The starting design is an antibody Fv modelled against a DUF86 domain-containing protein from Acidithiobacillaceae. All structures and binding effects described here are computed rather than observed.

Target sequence: MPESSELMSALDAVHGRIEVLARRQATGMALPELVAAAVEEAAAMLRIMLSAEHKSYTSDADLLALWKALVKGSPHWNTIRDNCRELIYYQNCLRAERGDALPTRPDRMVMHTLRHIHLYLRSYVEQHGGGQV

Starting Fv: VH: EVQLVQSGAEVKKPGASVKVSCKASGYTFTGYYMHWVRQAPGQGLEWIGGIYPEFGAEFYRRKFQGRVTMTADTSTSTVYMELSSLRSEDTAVYYCARVGESGYSFEYWGQGTLVTVSS VL: DVQVTQSPSSLSASVGDRVTITCRSSESPLLRAGNDELSWYLHKPGKAPQLLIYEASNRASGVPDRFSGSGSGTDFTLTISSLQPEDFATYYCQQDIGHRFTFGQGTKVEIK

Folding the sequences together gives this model.
């Protein structure tokens, strides 16, 4: 119960940052900056869940490495795999100067993807009390 | 078990629209993207797009952008795909499909819905 | 869009033959968000496609071990070690990058 309350508070703090990011997106934040911030917030959420699941990760783990650590032995996390892959794909496209490979309105898709990760994790914590599958 | 059950065959005239449904059961509906794939006669499989039901977040292949709309009804666990401005080349079997638990591959498929566009 | 090219477009073979189908993806491996994002499907008329291989080399549940996948980067192979009568079908490879799915044009395997 206390750990579940602490998890909810940590996820709610990320939600606050996501909504600030959404306002910056709506006022014209550059796409590379937006994607980088979204990757950071997704990583923050995965670290929260890794700690709650008592799973370790290296301090330099990127988003995909964080997801891989989280999913090990717990396949229900596959539901957010696609969201993490989407964010990494956008980052890869931008780094490779392949903006032509991005979807229509990638700024909107980044924010939808990030909000989905948050909603999924928050719902999971509410339903499972922060520990049990 | 995961099951995807689609609406029945449709016959449409060029310029009309069609809306195909896919009712899901056996899993947490809001937790997965639902995709649509079609096959025209004598042609291969073609991915159309997908939707995440929780937010109505949509991804469409560029050639369908502007003609396709996907929606979800979480109360009935049903996804809809609407294709507008139909042409004879849109005649195809339309499948809904969901990715599997262990990969990025379509493990679960609906039975298919034949859409025929003819004068 | 990513282009995925299969070879051959069709082939004829006898029961018991070894069959090899290849798939080449036009997309750079650098855009991928993970390991090899290539799958193989079997499709028979009037039925939904059936997943055979995911992530280049992993057999899906219930798929016989005569089916195997290999390859990496841009070049991938499906092998049927001993063709059975039920293997008469069209086979598709499929590339997934960032929730963008592209199927190859298909390979029709016909029994002699």
């Amino acid at each position: 119960m206390p750990e579940s309350s602490e998890l909810m508070s940590a996820l709610d703090a990320v939600h606050g940052r996501i909504e600030v990011l959404a306002r910056r997106q709506a006022t014209g934040m550059a796409l590379p900056e937006l994607v980088a911030a979204a990757v950071e917030e997704a990583a923050a959420m995965l670290r929260i869940m890794l700690s709650a699941e008592h799973k370790s990760y290296t301090s330099d783990a990127d988003l995909l490495a964080l997801w891989k650590a989280l999913v090990k032995g717990s396949p229900h996390w596959n539901t957010i795999r696609d969201n993490c892959r989407e964010l990494i794909y956008y980052q890869n496209c931008l780094r490779a100067e392949r903006g032509d490979a991005l979807p229509t309105r990638p700024d909107r898709m980044v924010m939808h993807t990030l909000r989905h990760i948050h909603l999924y994790l928050r719902s999971y914590v509410e339903q499972h009390g922060g520990g049990q599958v | 078990e995961v099951q995807l059950v689609q609406s029945g065959a449709e016959v449409k005239k060029p310029g009309a629209s069609v809306k195909v449904s896919c009712k899901a059961s056996g899993y947490t509906f809001t937790g997965y993207y639902m995709h649509w794939v079609r096959q025209a006669p004598g042609q291969g499989l073609e991915w159309i797009g997908g939707i995440y039901p929780e937010f109505g977040a949509e991804f469409y292949r560029r050639k369908f952008q502007g003609r396709v709309t996907m929606t979800a009804d979480t109360s009935t666990s049903t996804v809809y795909m609407e294709l507008s401005s139909l042409r004879s080349e849109d005649t195809a079997v339309y499948y809904c499909a969901r990715v599997g638990e262990s990969g990025y591959s379509f493990e679960y498929w609906g039975q298919g819905t034949l859409v025929t566009v003819s004068s | 869009d990513v282009q995925v090219t299969q070879s051959p477009s069709s082939l004829s073979a006898s029961v018991g033959d070894r069959v090899t189908i290849t798939c080449r993806s036009s997309e750079s491996p650098l855009l991928r968000a993970g390991n090899d994002e290539l799958s193989w499907y079997l499709h028979k008329p009037g039925k939904a496609p059936q997943l055979l291989i995911y992530e280049a080399s992993n057999r899906a549940s219930g798929v016989p071990d005569r089916f195997s996948g290999s390859g990496s980067g841009t070049d991938f192979t499906l092998t049927i070690s001993s063709l059975q009568p039920e293997d008469f079908a069209t086979y598709y490879c499929q590339q997934d990058i960032g929730h963008r799915f592209t199927f190859g044009q298909g390979t029709k395997v016909e029994i002699k």

Binder residues are marked HC (heavy chain) or LC (light chain) and numbered sequentially along each chain. Unmarked residues belong to the target.

Initially, CDR-H2 lies against M109, H112, R115, H116 and L119. LC L31 and LC I97 rest on Y89, while R85 forms salt bridges with LC E37 and LC D96 and a hydrogen bond with HC Y104.

## Step 1

The HC G100Q, LC R32H variant is predicted to lose affinity. In the parent sequence, HC G100 in CDR-H3 makes no lasting contact, and LC R32 in CDR-L1 hydrogen-bonds to N92 through its backbone. The variant cannot be placed reliably, leaving the cause unclear, and is dropped.

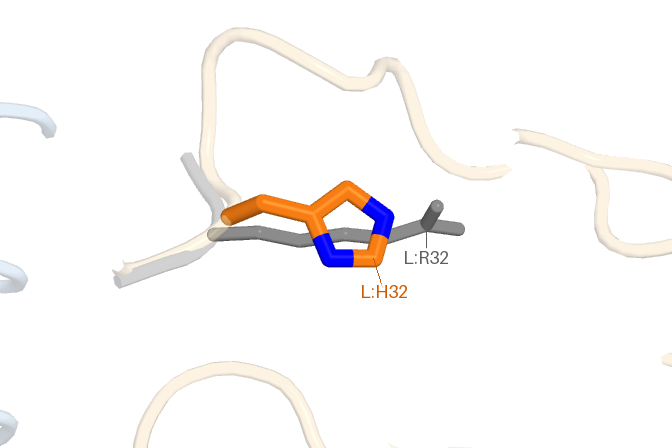
LC R32H, with no target residue near enough to draw; close-ups show old side chains gray, new ones orange and target residues blue. Each close-up shows one of several predicted models, with close polar atoms joined by dashes; a bond that most other predictions lack is treated as absent in the text.

## Step 2

For HC Y104F with LC R32K and LC D96T, the computed result is a loss relative to the parent sequence. The changes remove two polar partners of R85, the HC Y104 hydroxyl and the LC D96 carboxylate, while conserving the CDR-L1 charge. This may leave R85 poorly paired, although no dependable pose confirms it. None is retained.

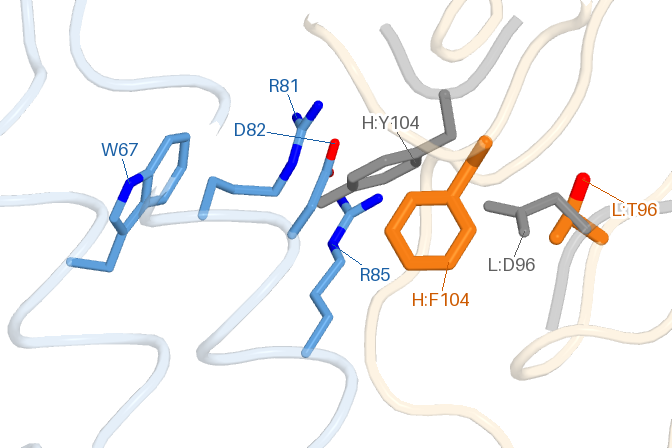
HC Y104F and LC D96T beside W67, R81, D82 and R85.

## Step 3

Introduced together, LC A33V and LC H99F tighten predicted binding. In CDR-L1, valine keeps alanine's contacts with R85 and I88, reaches Y89 and adds a backbone hydrogen bond to R85. In CDR-L3, phenylalanine still lies against D82 and E86 and gains a backbone hydrogen bond to E86. Fuller nonpolar packing may explain the joint gain, and both are carried forward.

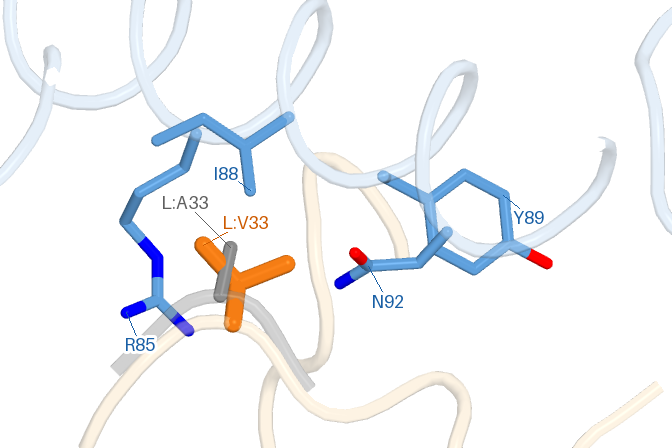
LC A33V among R85, I88, Y89 and N92.

## Step 4

The binder receives HC Y33E and LC R100K, and severe impairment of predicted binding follows. HC Y33 in CDR-H1 had packed and hydrogen-bonded with H116, while LC R100 in CDR-L3 paired with E86 and touched Y89. No reliable pose emerges, but trading a ring for a carboxylate near acidic D82 could be costly. Both are discarded.

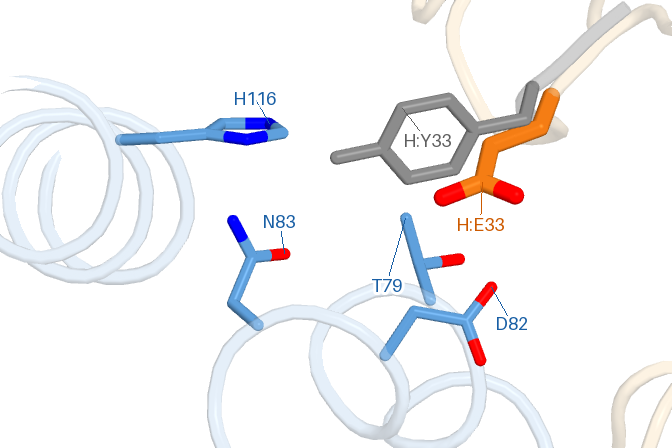
HC Y33E laid onto the earlier pose, with T79, D82, N83 and H116.

## Step 5

LC V33L with LC F99A is expected to make a much worse binder. Leucine may fit poorly where valine meets R85, I88 and Y89, and alanine removes the ring covering D82 and E86. The variant has no trustworthy placement to distinguish these explanations, and the parent sequence stands.

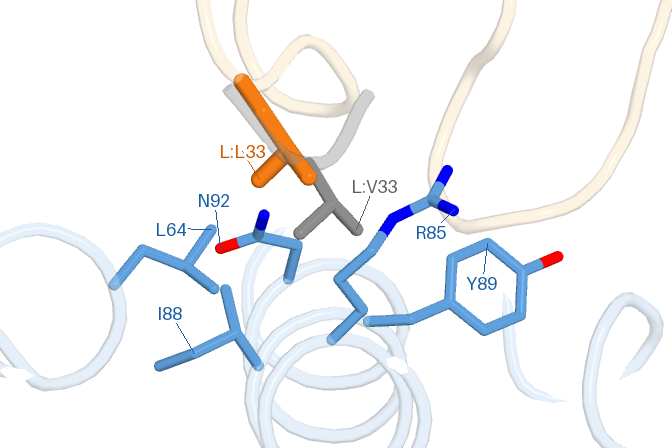
LC V33L near L64, R85, I88, Y89 and N92.

## Step 6

The predicted consequence of HC F59R and HC S102L is roughly preserved binding. In CDR-H2, arginine exchanges packing on M109 for a salt bridge with E86. In CDR-H3, leucine loses serine's backbone hydrogen bond to N78. The Fv shifts, gaining HC hydrogen bonds and losing LC polar contacts, which may cancel out. Neither change is kept.

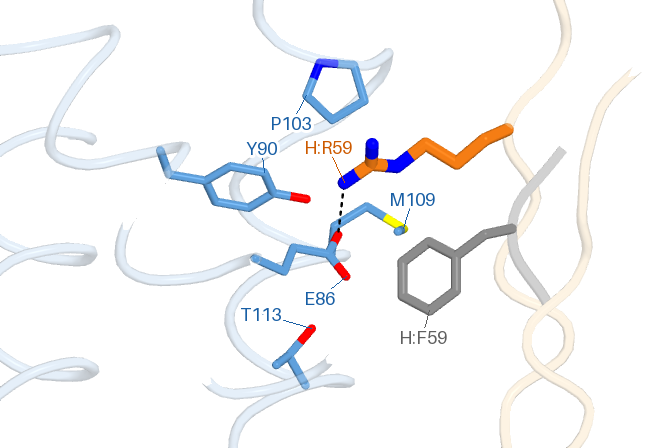
HC F59R with E86, Y90, P103, M109 and T113.

## Step 7

The HC F59W, LC D96L, LC G98A variant suffers a large loss of modelled affinity. Leucine cannot replace the salt bridges from LC D96 to R81 and R85. The other changes add bulk against M109 and where glycine grazes R85, E86 and Y89. Lost charge pairing and crowding are both plausible, but the pose is unresolved. All are dropped.

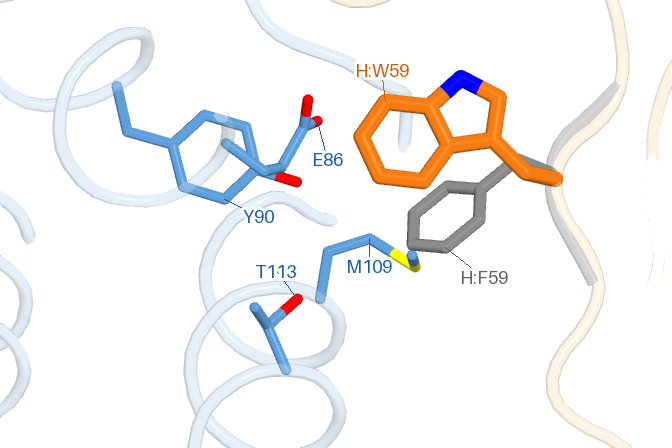
HC F59W laid onto the earlier pose, near E86, Y90, M109 and T113.

## Step 8

For LC L30E with LC R100I, computed binding falls far below that of the parent sequence, which is retained. LC L30 in CDR-L1 had rested on A96, and LC R100 had engaged E86 and Y89. Losing the E86 salt bridge may matter in this background, but without a credible pose neither change can be singled out.

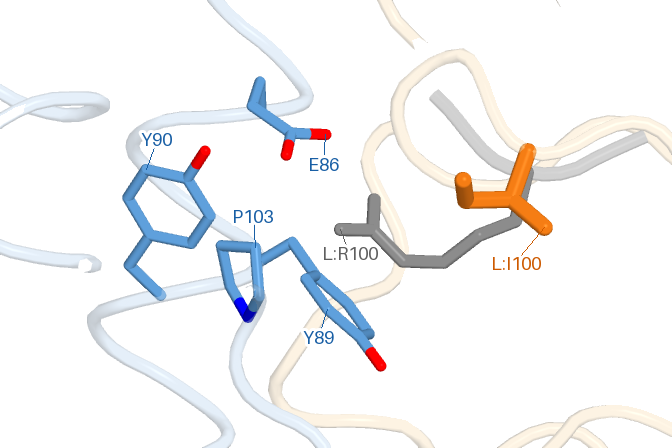
LC R100I laid onto the earlier pose, with E86, Y89, Y90 and P103.

## Step 9

Engineered into the parent sequence, HC F55L and LC G34E tighten predicted binding. The CDR-H2 leucine preserves packing on H116 and L119 and adds R115. Where the CDR-L1 glycine only brushed L64, glutamate packs against it and forms salt bridges with K68, R81 and R85. Complementing this basic cluster is a likely contribution, though not tested alone. Both are carried forward.

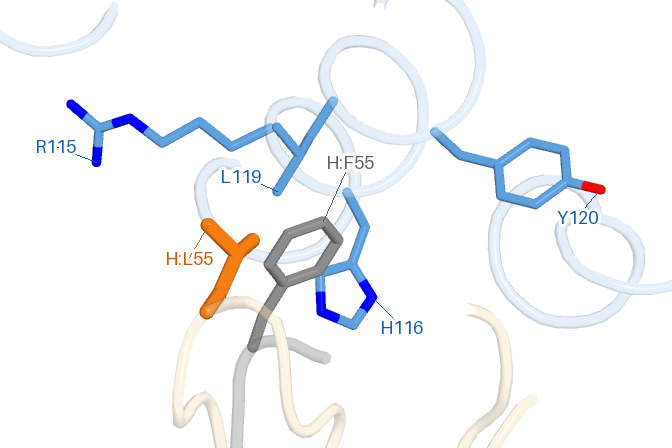
HC F55L against R115, H116, L119 and Y120.

## Step 10

CDR-H2 is changed by HC Y52K and HC E58R, and modelled binding is impaired. Lysine gives up tyrosine's packing on H116 for a hydrogen bond to N83, while HC position 58 stays unengaged. The Fv moves and loses contacts with R115 and L119, which may outweigh new ones with D82. The pair is not kept.

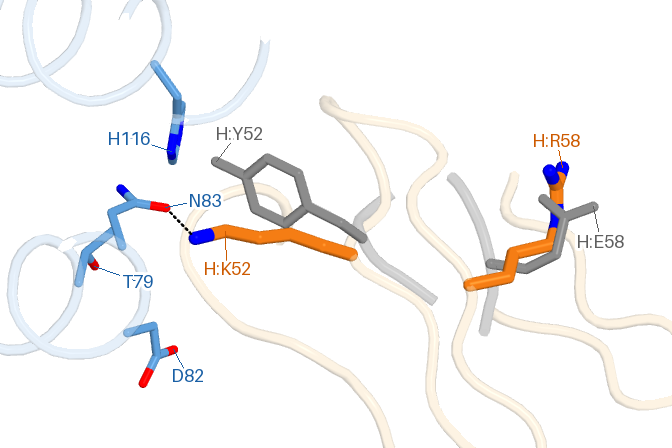
HC Y52K and HC E58R with T79, D82, N83 and H116, the old binder laid onto the new pose.

## Step 11

HC Y33F, HC S102R and LC F101Y together are expected to give a worse binder. Phenylalanine stays on H116 but loses tyrosine's hydrogen bond to N83. Arginine, like serine, scarcely reaches N78, and the new CDR-L3 tyrosine turns a marginal D82 contact into a hydrogen bond. This exchange does not clearly explain the loss, and the parent sequence stands.

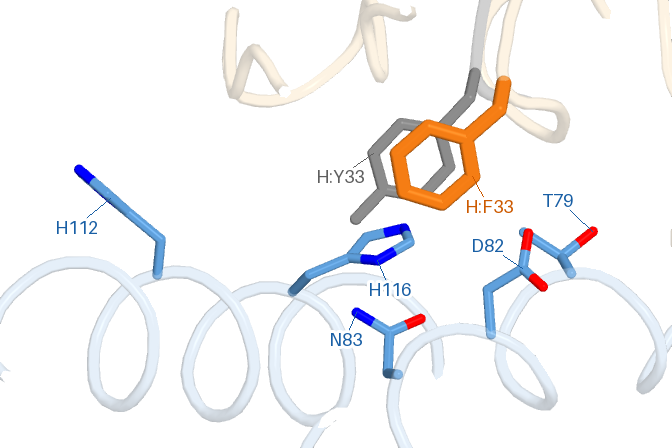
HC Y33F near T79, D82, N83, H112 and H116.

## Step 12

The computed consequence of HC V99T and LC L30E is strengthened binding. HC position 99 in CDR-H3 has no persistent target contact either way. The glutamate replaces packing on A96 with a salt bridge to R98, and elsewhere HC E58 pairs with R108. These charge pairs may underlie the gain. LC L30E also featured in the step 8 loss, so its background or companion change appears to matter. Both are carried forward.

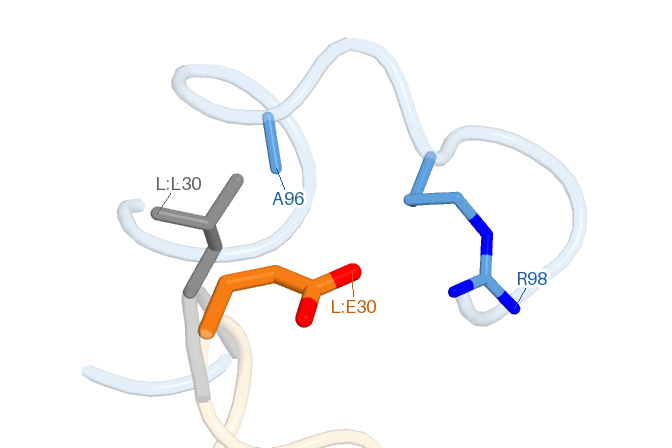
LC L30E beside A96 and R98.

## Step 13

The HC G100A, LC I97V variant loses predicted affinity. Glycine had skimmed T79, whereas alanine makes a backbone hydrogen bond to N78. The shorter CDR-L3 valine still meets Y89. CDR-H2 contacts rearrange, giving up the R108 salt bridge and packing on M109 and R115, so the cost may be indirect. Neither change is retained.

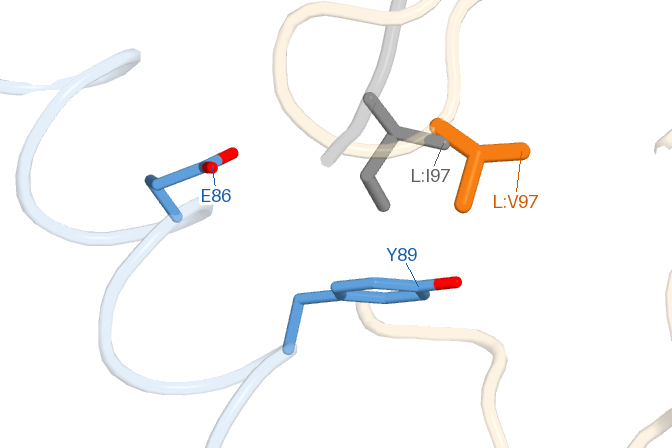
LC I97V next to E86 and Y89.

## Step 14

For LC I97V with LC R100Q, the computed result is near parity with the parent sequence, which stays in place. Valine again maintains the Y89 contact. Arginine, now lying against A101 and hydrogen-bonded to its backbone, gives way to a glutamine that hardly engages. The pose shifts, bringing HC Y33 and HC Y52 onto M109, perhaps offsetting contacts lost at H112, R115 and H116.

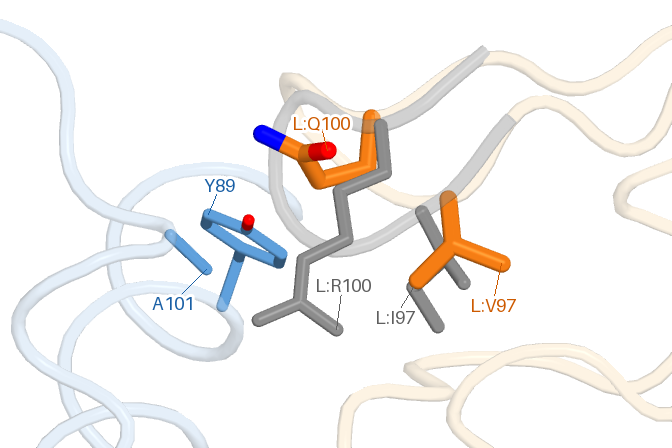
LC R100Q and LC I97V with Y89 and A101, the old binder laid onto the new pose.

## Step 15

Introduced together, HC Y104F, LC G98V and LC R100I tighten modelled binding. Phenylalanine loses hydrogen bonds to D82 and N83 but packs across D82, R85 and E86. Valine replaces glycine's backbone hydrogen bond to E86 with packing on E86 and Y89, while isoleucine largely releases A101. The HC moves toward M109 much as in step 14, suggesting that the added packing matters more than the shift alone. All three are carried forward.

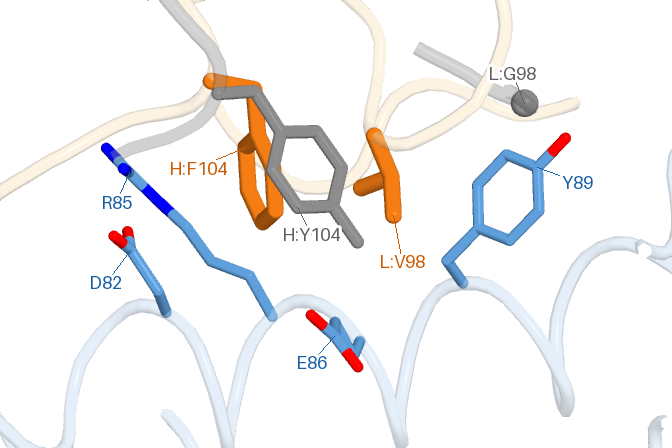
HC Y104F and LC G98V with D82, R85, E86 and Y89, the old binder laid onto the new pose.

## Step 16

The binder is changed by HC Y33F, HC E54L and HC F59Y, with essentially no net effect on predicted binding. Phenylalanine keeps M109 but loses the hydrogen bond and packing with E86. Leucine touches H112 less than glutamate did, and tyrosine preserves the ring contact with P103. The lost contacts seem dispensable or compensated here. The parent sequence is unchanged.

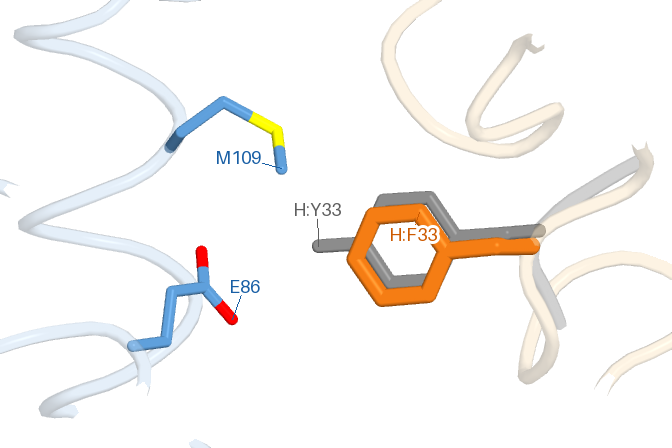
HC Y33F beside E86 and M109.

## Resulting design

The best design combines the changes from steps 3, 9, 12 and 15. It is predicted to bind far better than the starting Fv, with a confidently modelled interface.

Final Fv: VH: EVQLVQSGAEVKKPGASVKVSCKASGYTFTGYYMHWVRQAPGQGLEWIGGIYPELGAEFYRRKFQGRVTMTADTSTSTVYMELSSLRSEDTAVYYCARTGESGFSFEYWGQGTLVTVSS VL: DVQVTQSPSSLSASVGDRVTITCRSSESPELRVENDELSWYLHKPGKAPQLLIYEASNRASGVPDRFSGSGSGTDFTLTISSLQPEDFATYYCQQDIVFIFTFGQGTKVEIK

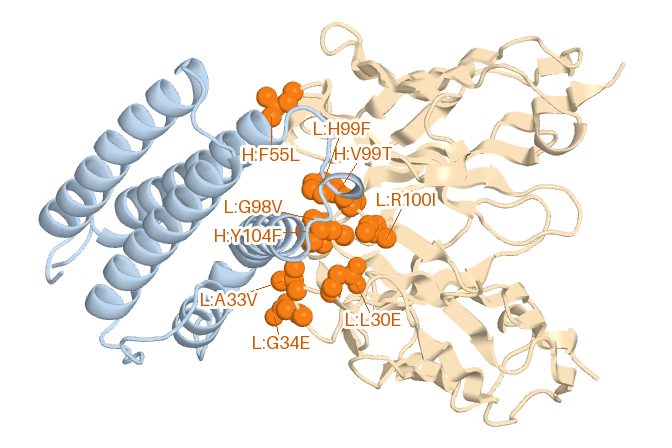
The final complex, with the target pale blue, the binder pale orange and side chains that differ from the start as orange spheres.

The predictions favor a nonpolar core on the target helix spanning R81 to A96. LC L31, LC V33, LC I97, LC V98 and LC F99 surround Y89, and HC F104 lays a ring across D82, R85 and E86. Aromatic HC Y33 and HC Y52 and aliphatic HC L55 cover a second patch around M109 and H112, with HC F59 on P103.

Acidic side chains are favored beside this core. LC E34, LC D36 and LC E55 pair with R81 and R85, and LC E30 pairs with R98.

The predictions disfavor combinations that strip acidic partners from R81 and R85, put charges in place of the rings at HC positions 33 and 52, or enlarge LC V33 while truncating LC F99. Because every step combines changes and the pose can move, these preferences are best applied together and reassessed in each new background.